# Reshaping a nanobody against Bacillus subtilis YmxH

The target, the uncharacterized protein YmxH: MRLSELSGKEIVDIKRAERLGVLGQTDLEINEQDGQITALLIPTVKWFGLRKQGHDIRVPWHHIQKIGSDMIILDVPEEMPPRQE

The starting nanobody: QVQLQESGGGLVQPGGSLRLSCAASGFTGSIYLDYWVRQAPEKGLEWVSTITVRGGTIYYKESVKGRFTVSRDNAKNTLYLQMNSLKPEDAAQYYCATLEEDPSDSFRFYRGQGTQVTVSS

Predicted starting complex, target first:
């Protein structure tokens, strides 16, 4: 699959039983020494009540549990703020 | 139709135990993840535990580790939460939630109606 095809999928955290929002444009972190992809970079957006943090959310590549046709299942870092009303 | 039915809630004293059950039926796909979450009055949903159905990997919220045990009977599609050494802060409506994967790699998310756990002296 192409990186652009992640756009539009809903995000589900393996450690939260709720939908976190819809994935927008993303970027990759690449190790320049060996060319390996190390993380998915998600621009800070309002994720179903989450507030912008002023920088990209970094999801280590091995924290992607499953990429489905309509959802991406992640182990999201605990630094993400709780859902706001 | 998909149904998740929680049971086993009730009133217990601090230090007491309860065992919650969540019976799942009506799925046409495979259960990928099962969760326990809880909600105290005037608070948001709080994650308690996750069990992966395929790998059997179990995750717990730190504050319940060692006191709560999640398990699953895959033949009956029933999820359990054994809660020991209950504290007043564990009082909440407890929900099971399920992530279903269908054969087309589409996922559906379900949550039950919940069962009330009350901890008081």
């Amino acid at each position: 699959m192409r990186l652009s095809e992640l756009s539009g999928k809903e995000i589900v955290d393996i450690k939260r039983a709720e939908r976190l929002g819809v994935l927008g444009q993303t970027d990759l972190e690449i190790n320049e020494q060996d060319g390996q992809i190390t993380a998915l970079l998600i621009p800070t957006v309002k994720w179903f009540g989450l507030r912008k943090q002023g920088h990209d959310i970094r999801v280590p590549w091995h924290h992607i549990q499953k990429i489905g046709s309509d959802m991406i299942i992640l182990d999201v870092p605990e630094e993400m703020p709780p859902r706001q009303e | 139709q998909v149904q998740l039915q929680e049971s086993g809630g009730g009133l217990v004293q601090p230090g007491g135990s309860l065992r919650l059950s969540c019976a799942a039926s009506g799925f046409t796909g495979s259960i990928y993840l099962d969760y326990w979450v809880r909600q105290a009055p005037e608070k948001g949903l709080e994650w308690v535990s996750t069990i992966t159905v395929r790998g059997g990997t179990i995750y717990y919220k730190e504050s319940v580790k060692g006191r709560f045990t999640v398990s699953r009977d895959n033949a009956k599609n029933t999820l359990y939460l054994q809660m020991n050494s209950l504290k007043p802060e564990d009082a909440a409506q407890y929900y099971c939630a399920t992530l279903e994967e269908d054969p087309s790699d589409s996922f559906r998310f379900y949550r039950g109606q919940g069962t009330q756990v009350t901890v008081s002296s």

The site combines a hydrophobic patch (target Val12, Ile14, Ala17, Met71 and Ile73) with polar neighbours, including Lys15, Gln65, Lys66, Asp75 and the loop at Ser69 and Asp70. The nanobody meets it with all three CDR loops and part of its framework. Numbering is sequential along each chain, without an antibody scheme. Every structure and binding effect here is computed, and none is measured.

## p.Ser30Asn/p.Thr57Arg/p.Phe109Tyr

Binder Ser30 and Thr57 have no lasting contacts, while Phe109 in CDR3 rests on target Ala17 and Glu18. What follows from changing all three?

Predicted binding is about the same. Arg57 hydrogen-bonds to target Gln65, and Tyr109 lies against target Val12, Arg19 and Met71, yet these contacts bring no net gain.

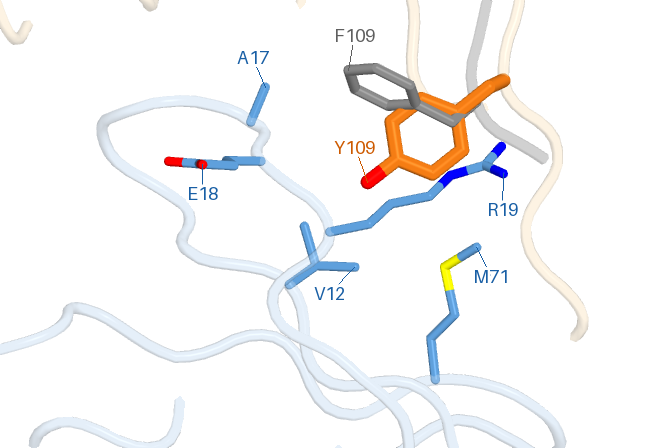
Binder p.Phe109Tyr near target Val12, Ala17, Arg19 and Met71, with the old side chain gray, the new one orange and target residues blue. Each close-up shows one of several predicted models, with close polar atoms joined by dashes; only those that persist from model to model count as bonds in the text.

## p.Thr57Arg/p.Asp105Gly/p.Phe109Asn

In CDR3, Asp105 forms a salt bridge with target Lys66 and backbone hydrogen bonds with target Ser69. What if it becomes glycine, alongside Arg57 and a small, polar Asn109?

The variant is predicted to bind about as tightly as the start. Its pose is uncertain, and opposing effects may be cancelling.

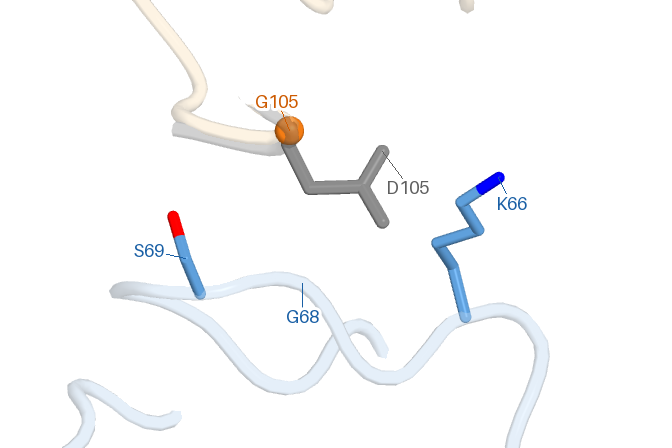
Binder p.Asp105Gly beside target Lys66, Gly68 and Ser69.

## p.Thr57Lys/p.Phe109Asn

What if asparagine again replaces the binder ring on target Ala17 and Glu18, now with lysine at binder position 57?

This pair is predicted to bind more weakly. No reliable pose emerges, but losing the ring's hydrophobic surface is a plausible cost.

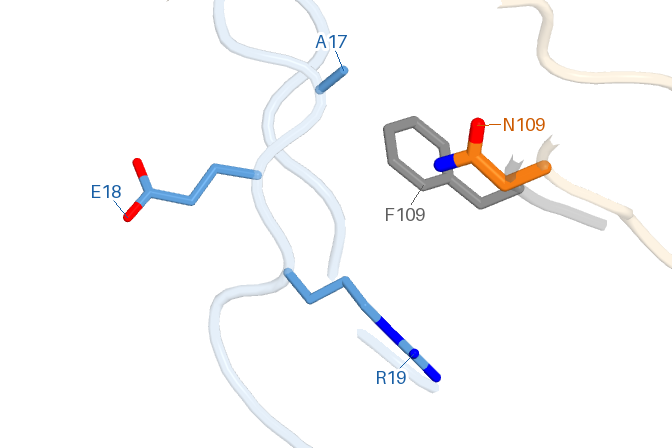
Binder p.Phe109Asn near target Ala17, Glu18 and Arg19.

## p.Leu99Ile/p.Phe109Arg

Leu99 in CDR3 touches target Ile73. How does its isomer fare, together with a positive charge in place of binder Phe109?

The prediction is that it probably binds more weakly. The new contacts are unresolved, and either mutation could disturb hydrophobic packing.

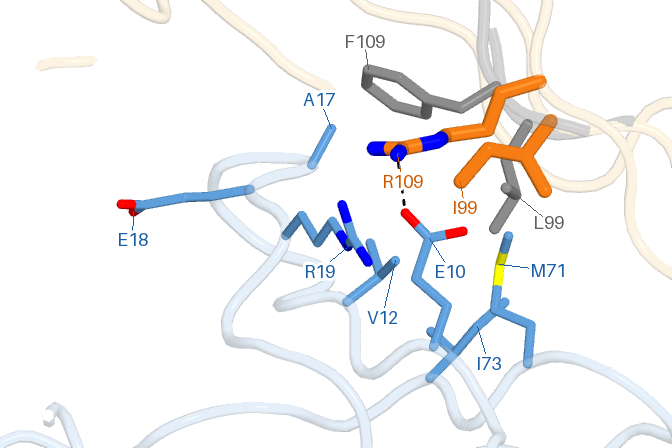
Binder p.Leu99Ile/p.Phe109Arg with target Val12, Ala17, Arg19, Met71 and Ile73.

## p.Leu33Ile/p.Tyr35Phe/p.Asp105Trp

In CDR1, Leu33 and Tyr35 touch target Ile14, and Tyr35 also hydrogen-bonds to the target Asp13 backbone. What happens when both change and tryptophan replaces the salt-bridging binder Asp105?

Weaker binding is predicted, without a dependable pose. Phenylalanine lacks tyrosine's hydroxyl and tryptophan lacks aspartate's charge, but no single mutation can be blamed.

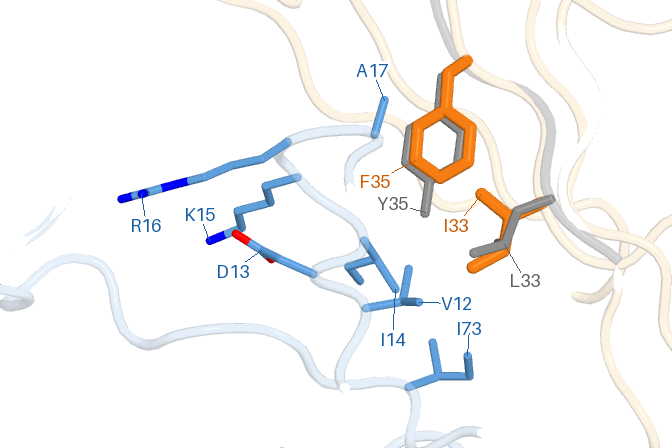
Binder p.Leu33Ile/p.Tyr35Phe near target Asp13, Ile14, Arg16 and Ala17.

## p.Ala97Met/p.Asp105Tyr

Ala97 in CDR3 grazes target Ala17, and binder Asp105 pairs with target Lys66. What do larger, neutral side chains do here?

They leave predicted binding essentially unchanged. Although the geometry is uncertain, this suggests that the salt bridge is dispensable.

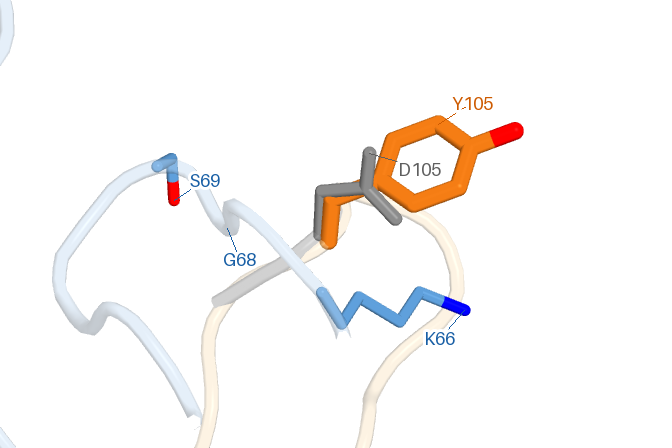
Binder p.Asp105Tyr beside target Lys66, Gly68 and Ser69.

## p.Tyr32Phe/p.Thr57Arg

Tyr32 in CDR1 lies against target Lys66 and Ile73, while Thr57 in CDR2 has no steady partner. What if the first loses its hydroxyl and the second becomes arginine?

The variant is predicted to bind more tightly and becomes the best design so far. Phe32 keeps the same partners, and Arg57 brushes target Gln65 and Asp75. A less polar ring may be easier to bury, though the two contributions are not separated here.

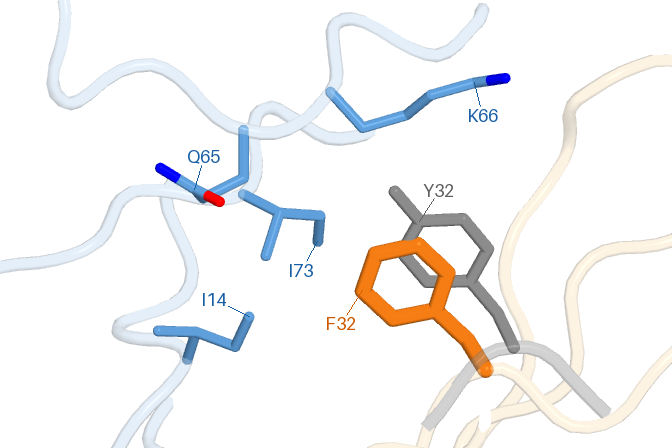
Binder p.Tyr32Phe among target Ile14, Gln65, Lys66 and Ile73.

## p.Tyr59Gln/p.Ser104Leu

With Phe32 and Arg57 carried forward, binder Tyr59 leans on target Lys15, and binder Ser104 skims target Ser69. How do glutamine and leucine compare?

Together they are predicted to bind far more weakly. The pose is unreliable, but removing a ring from alongside the lysine may contribute.

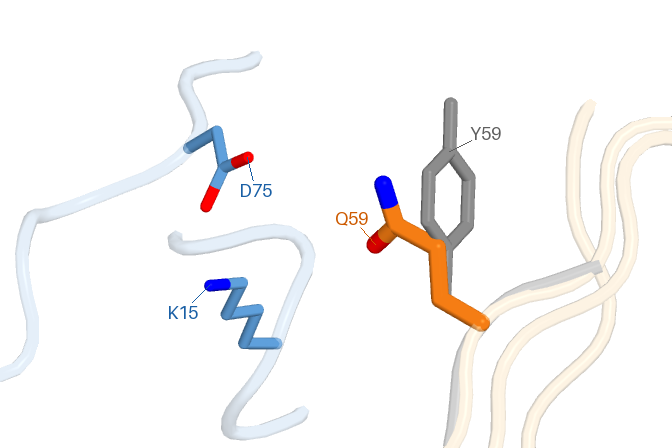
Binder p.Tyr59Gln near target Lys15 and Asp75, with the old binder overlaid on the new pose.

## p.Thr50Glu

Thr50 in CDR2 touches target Lys15 and hydrogen-bonds to its backbone. What does a negative charge do there?

Predicted binding falls sharply, and no clear pose remains. Despite the nearby positive charge, glutamate is probably too long for a spot so close to the target backbone.

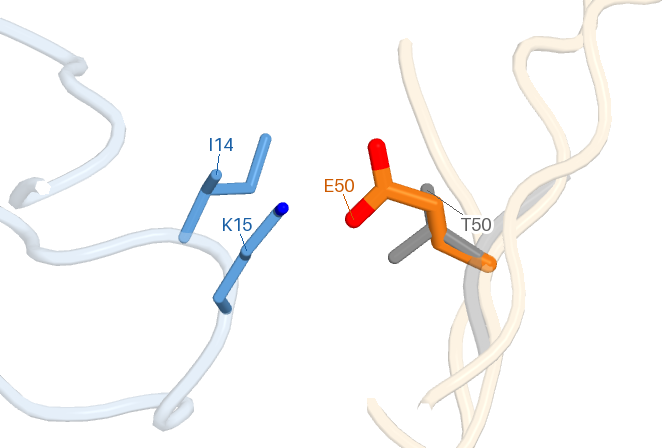
Binder p.Thr50Glu near target Ile14 and Lys15, with the old binder overlaid on the new pose.

## p.Phe32Tyr/p.Leu33Tyr/p.Phe109Asn

Binder Phe32 contacts target Lys66 and Ile73, Leu33 meets target Ile14, and Phe109 now covers target Val12, Ala17, Arg19 and Met71. What if all three become more polar?

The result is predicted to bind more weakly. Both tyrosines keep those contacts, and Tyr32 adds a hydrogen bond to the target Gln65 backbone, but Asn109 only grazes target Arg19. Uncovering the hydrophobic patch is likely part of the cost.

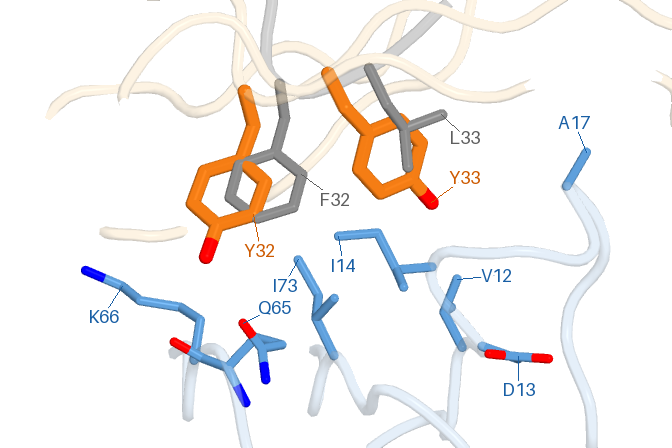
Binder p.Phe32Tyr/p.Leu33Tyr with target Ile14, Gln65, Lys66 and Ile73.

## p.Ser30Asn/p.Phe32Tyr

Binder Ser30 has no stable contact. What if it becomes asparagine while the binder ring on target Lys66 and Ile73 regains its hydroxyl?

Far weaker binding is predicted, with no trustworthy pose. Since Asn30 appears earlier in a neutral variant, the hydroxyl is the likelier cause, though it is not tested alone.

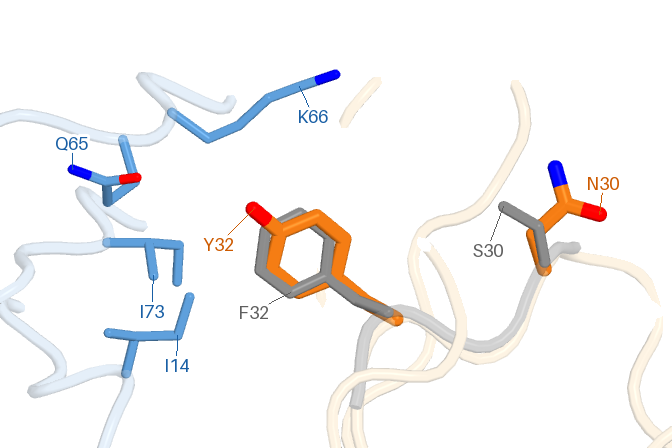
Binder p.Ser30Asn/p.Phe32Tyr with target Ile14, Gln65, Lys66 and Ile73.

## p.Phe107Arg

Phe107 in CDR3 nestles among target Lys66, Gly68, Met71 and Ile73, and its backbone hydrogen-bonds to target Asp70. What happens with arginine in its place?

The variant is predicted to bind far more weakly, and its pose is uncertain. A positive charge probably suits neither the hydrophobic surface nor the neighbouring target lysine.

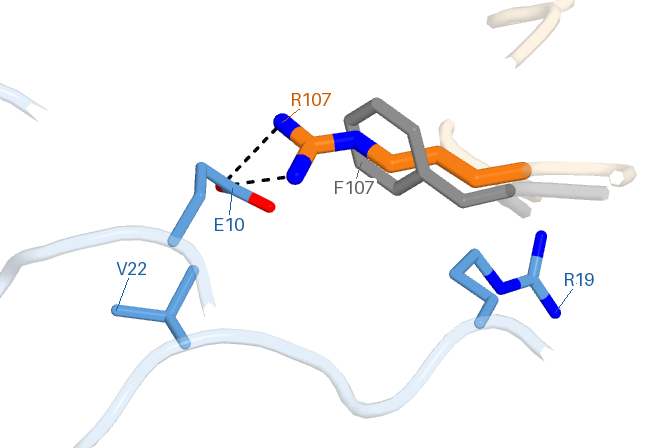
Binder p.Phe107Arg with target Glu10, Arg19 and Val22, with the old binder overlaid on the new pose.

## p.Phe32Met

How does flexible methionine compare with binder Phe32 against target Lys66 and Ile73?

With methionine, the nanobody is predicted to bind much more weakly. Its contacts cannot be placed, but the result suggests that the ring's shape matters as well as its hydrophobicity.

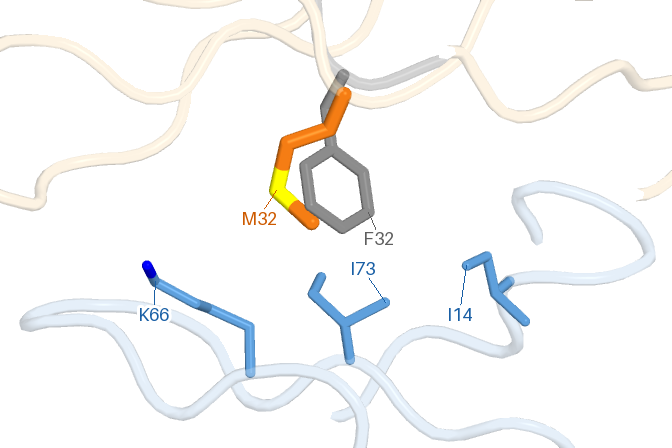
Binder p.Phe32Met among target Ile14, Lys66 and Ile73.

## p.Asp105Gly

In the best design so far, binder Asp105 holds target Ser69 through backbone hydrogen bonds and makes no salt bridge. What if removing its side chain is the only change?

Tighter binding is predicted, and Gly105 is carried forward. Both hydrogen bonds remain, and the backbone of binder Ser106 adds another to target Ser69. Glycine's flexibility may help CDR3 settle against the target loop, a benefit that Asn109 could have masked earlier.

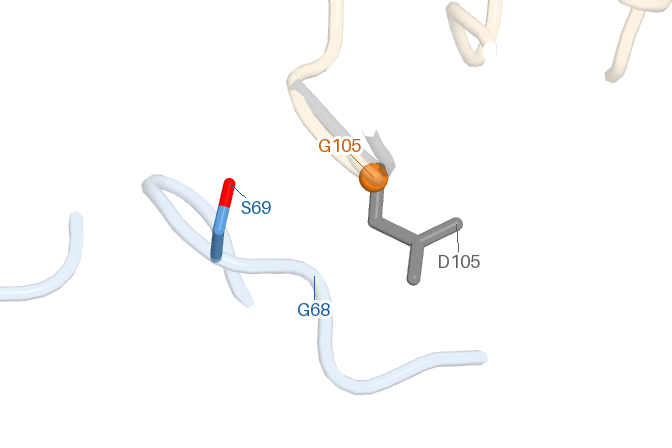
Binder p.Asp105Gly beside target Gly68 and Ser69.

## p.Thr52Ile/p.Tyr59Trp/p.Gly105His

In CDR2, Thr52 touches target Ile14 and Tyr59 rests on target Lys15, while Gly105 in CDR3 bonds to target Ser69. What does extra bulk at all three positions do?

This combination is predicted to bind more weakly. Ile52 meets target Gln65, Trp59 contacts target Ile14 and Gln65 and hydrogen-bonds to Asp75, and His105 keeps the backbone bonds. Binder Phe32 and Leu33 lose target Ile14, however, and binder Trp47 loses its bond to the target Lys15 backbone. The rearrangement may cost more than the new contacts return.

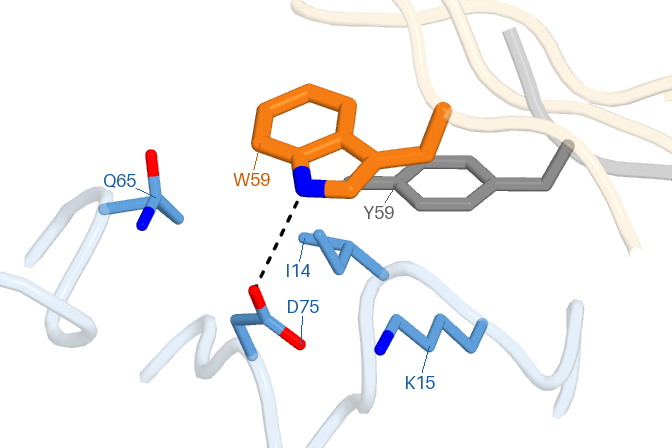
Binder p.Tyr59Trp among target Ile14, Lys15, Gln65 and Asp75.

## p.Gly55Asp/p.Ser104Tyr/p.Ser106Tyr

Gly55 in CDR2 has no lasting contact. In CDR3, Ser104 skims target Ser69 and Ser106 hydrogen-bonds to it. How do an aspartate and two tyrosines fare?

The variant is predicted to bind more tightly, and all three mutations are kept. The Tyr104 backbone bonds to target Ser69, while binder Gly105 gives up one of its two bonds there. Tyr106 trades serine's hydrogen bonds for packing against target Ser69 and Asp70, and Asp55 finds no steady partner. Broader coverage of the target loop may explain the gain, though no mutation is tested alone.

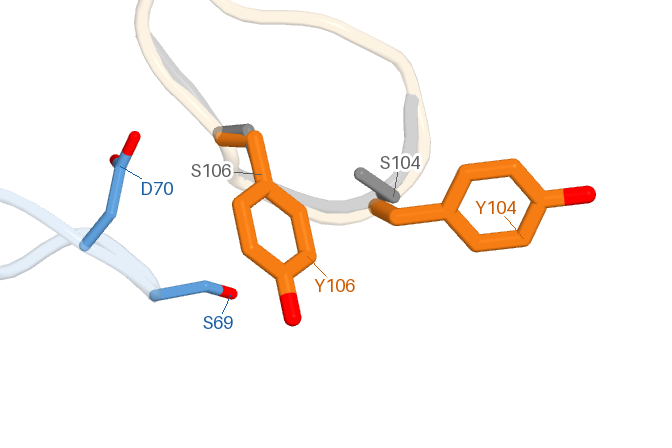
Binder p.Ser104Tyr/p.Ser106Tyr beside target Ser69 and Asp70.

## p.Tyr32Phe/p.Gly55Asp/p.Thr57Arg/p.Ser104Tyr/p.Asp105Gly/p.Ser106Tyr

The best design overall carries these six mutations: QVQLQESGGGLVQPGGSLRLSCAASGFTGSIFLDYWVRQAPEKGLEWVSTITVRDGRIYYKESVKGRFTVSRDNAKNTLYLQMNSLKPEDAAQYYCATLEEDPYGYFRFYRGQGTQVTVSS

It is predicted to bind far more tightly than the start, with moderate confidence in the modelled interface.

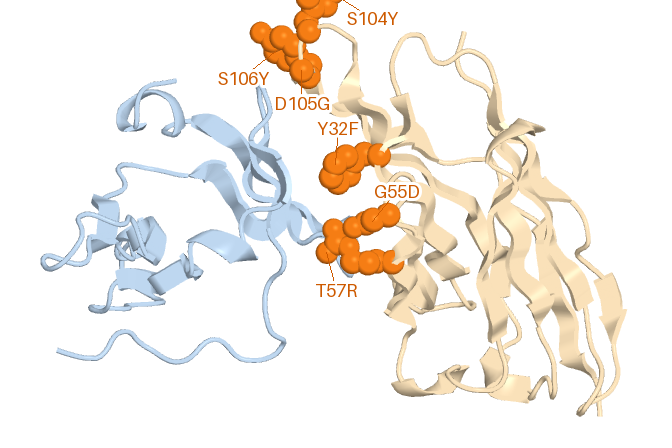
The final complex, with the target pale blue, the binder pale orange and the side chains that differ from the start as orange spheres.

## What YmxH wants from a binder

The predictions favor aromatic rings over the hydrophobic patch: binder Phe32 on target Ile14, Lys66 and Ile73, binder Phe107 on target Met71 and Ile73, and binder Phe109 on target Val12, Ala17 and Met71. Tyrosine appears tolerable at position 109, while position 32 seems to prefer plain phenylalanine.

Around that core, they favor a small Thr50 at the target Lys15 backbone, with binder Trp47 and Tyr59 against the same lysine. In the final model, binder Arg57 reaches target Gln65 and Asp75, and binder Glu101 pairs with target Lys66. At the target Ser69 loop, the preferred arrangement is a flexible binder Gly105 between two tyrosines, held by backbone hydrogen bonds.

The clearest things to avoid in the binder are glutamate at 50, arginine at 107 and methionine at 32. Replacing the rings at 59 or 109 with non-aromatic polar side chains also looks unfavorable, although that evidence comes only from combined mutations.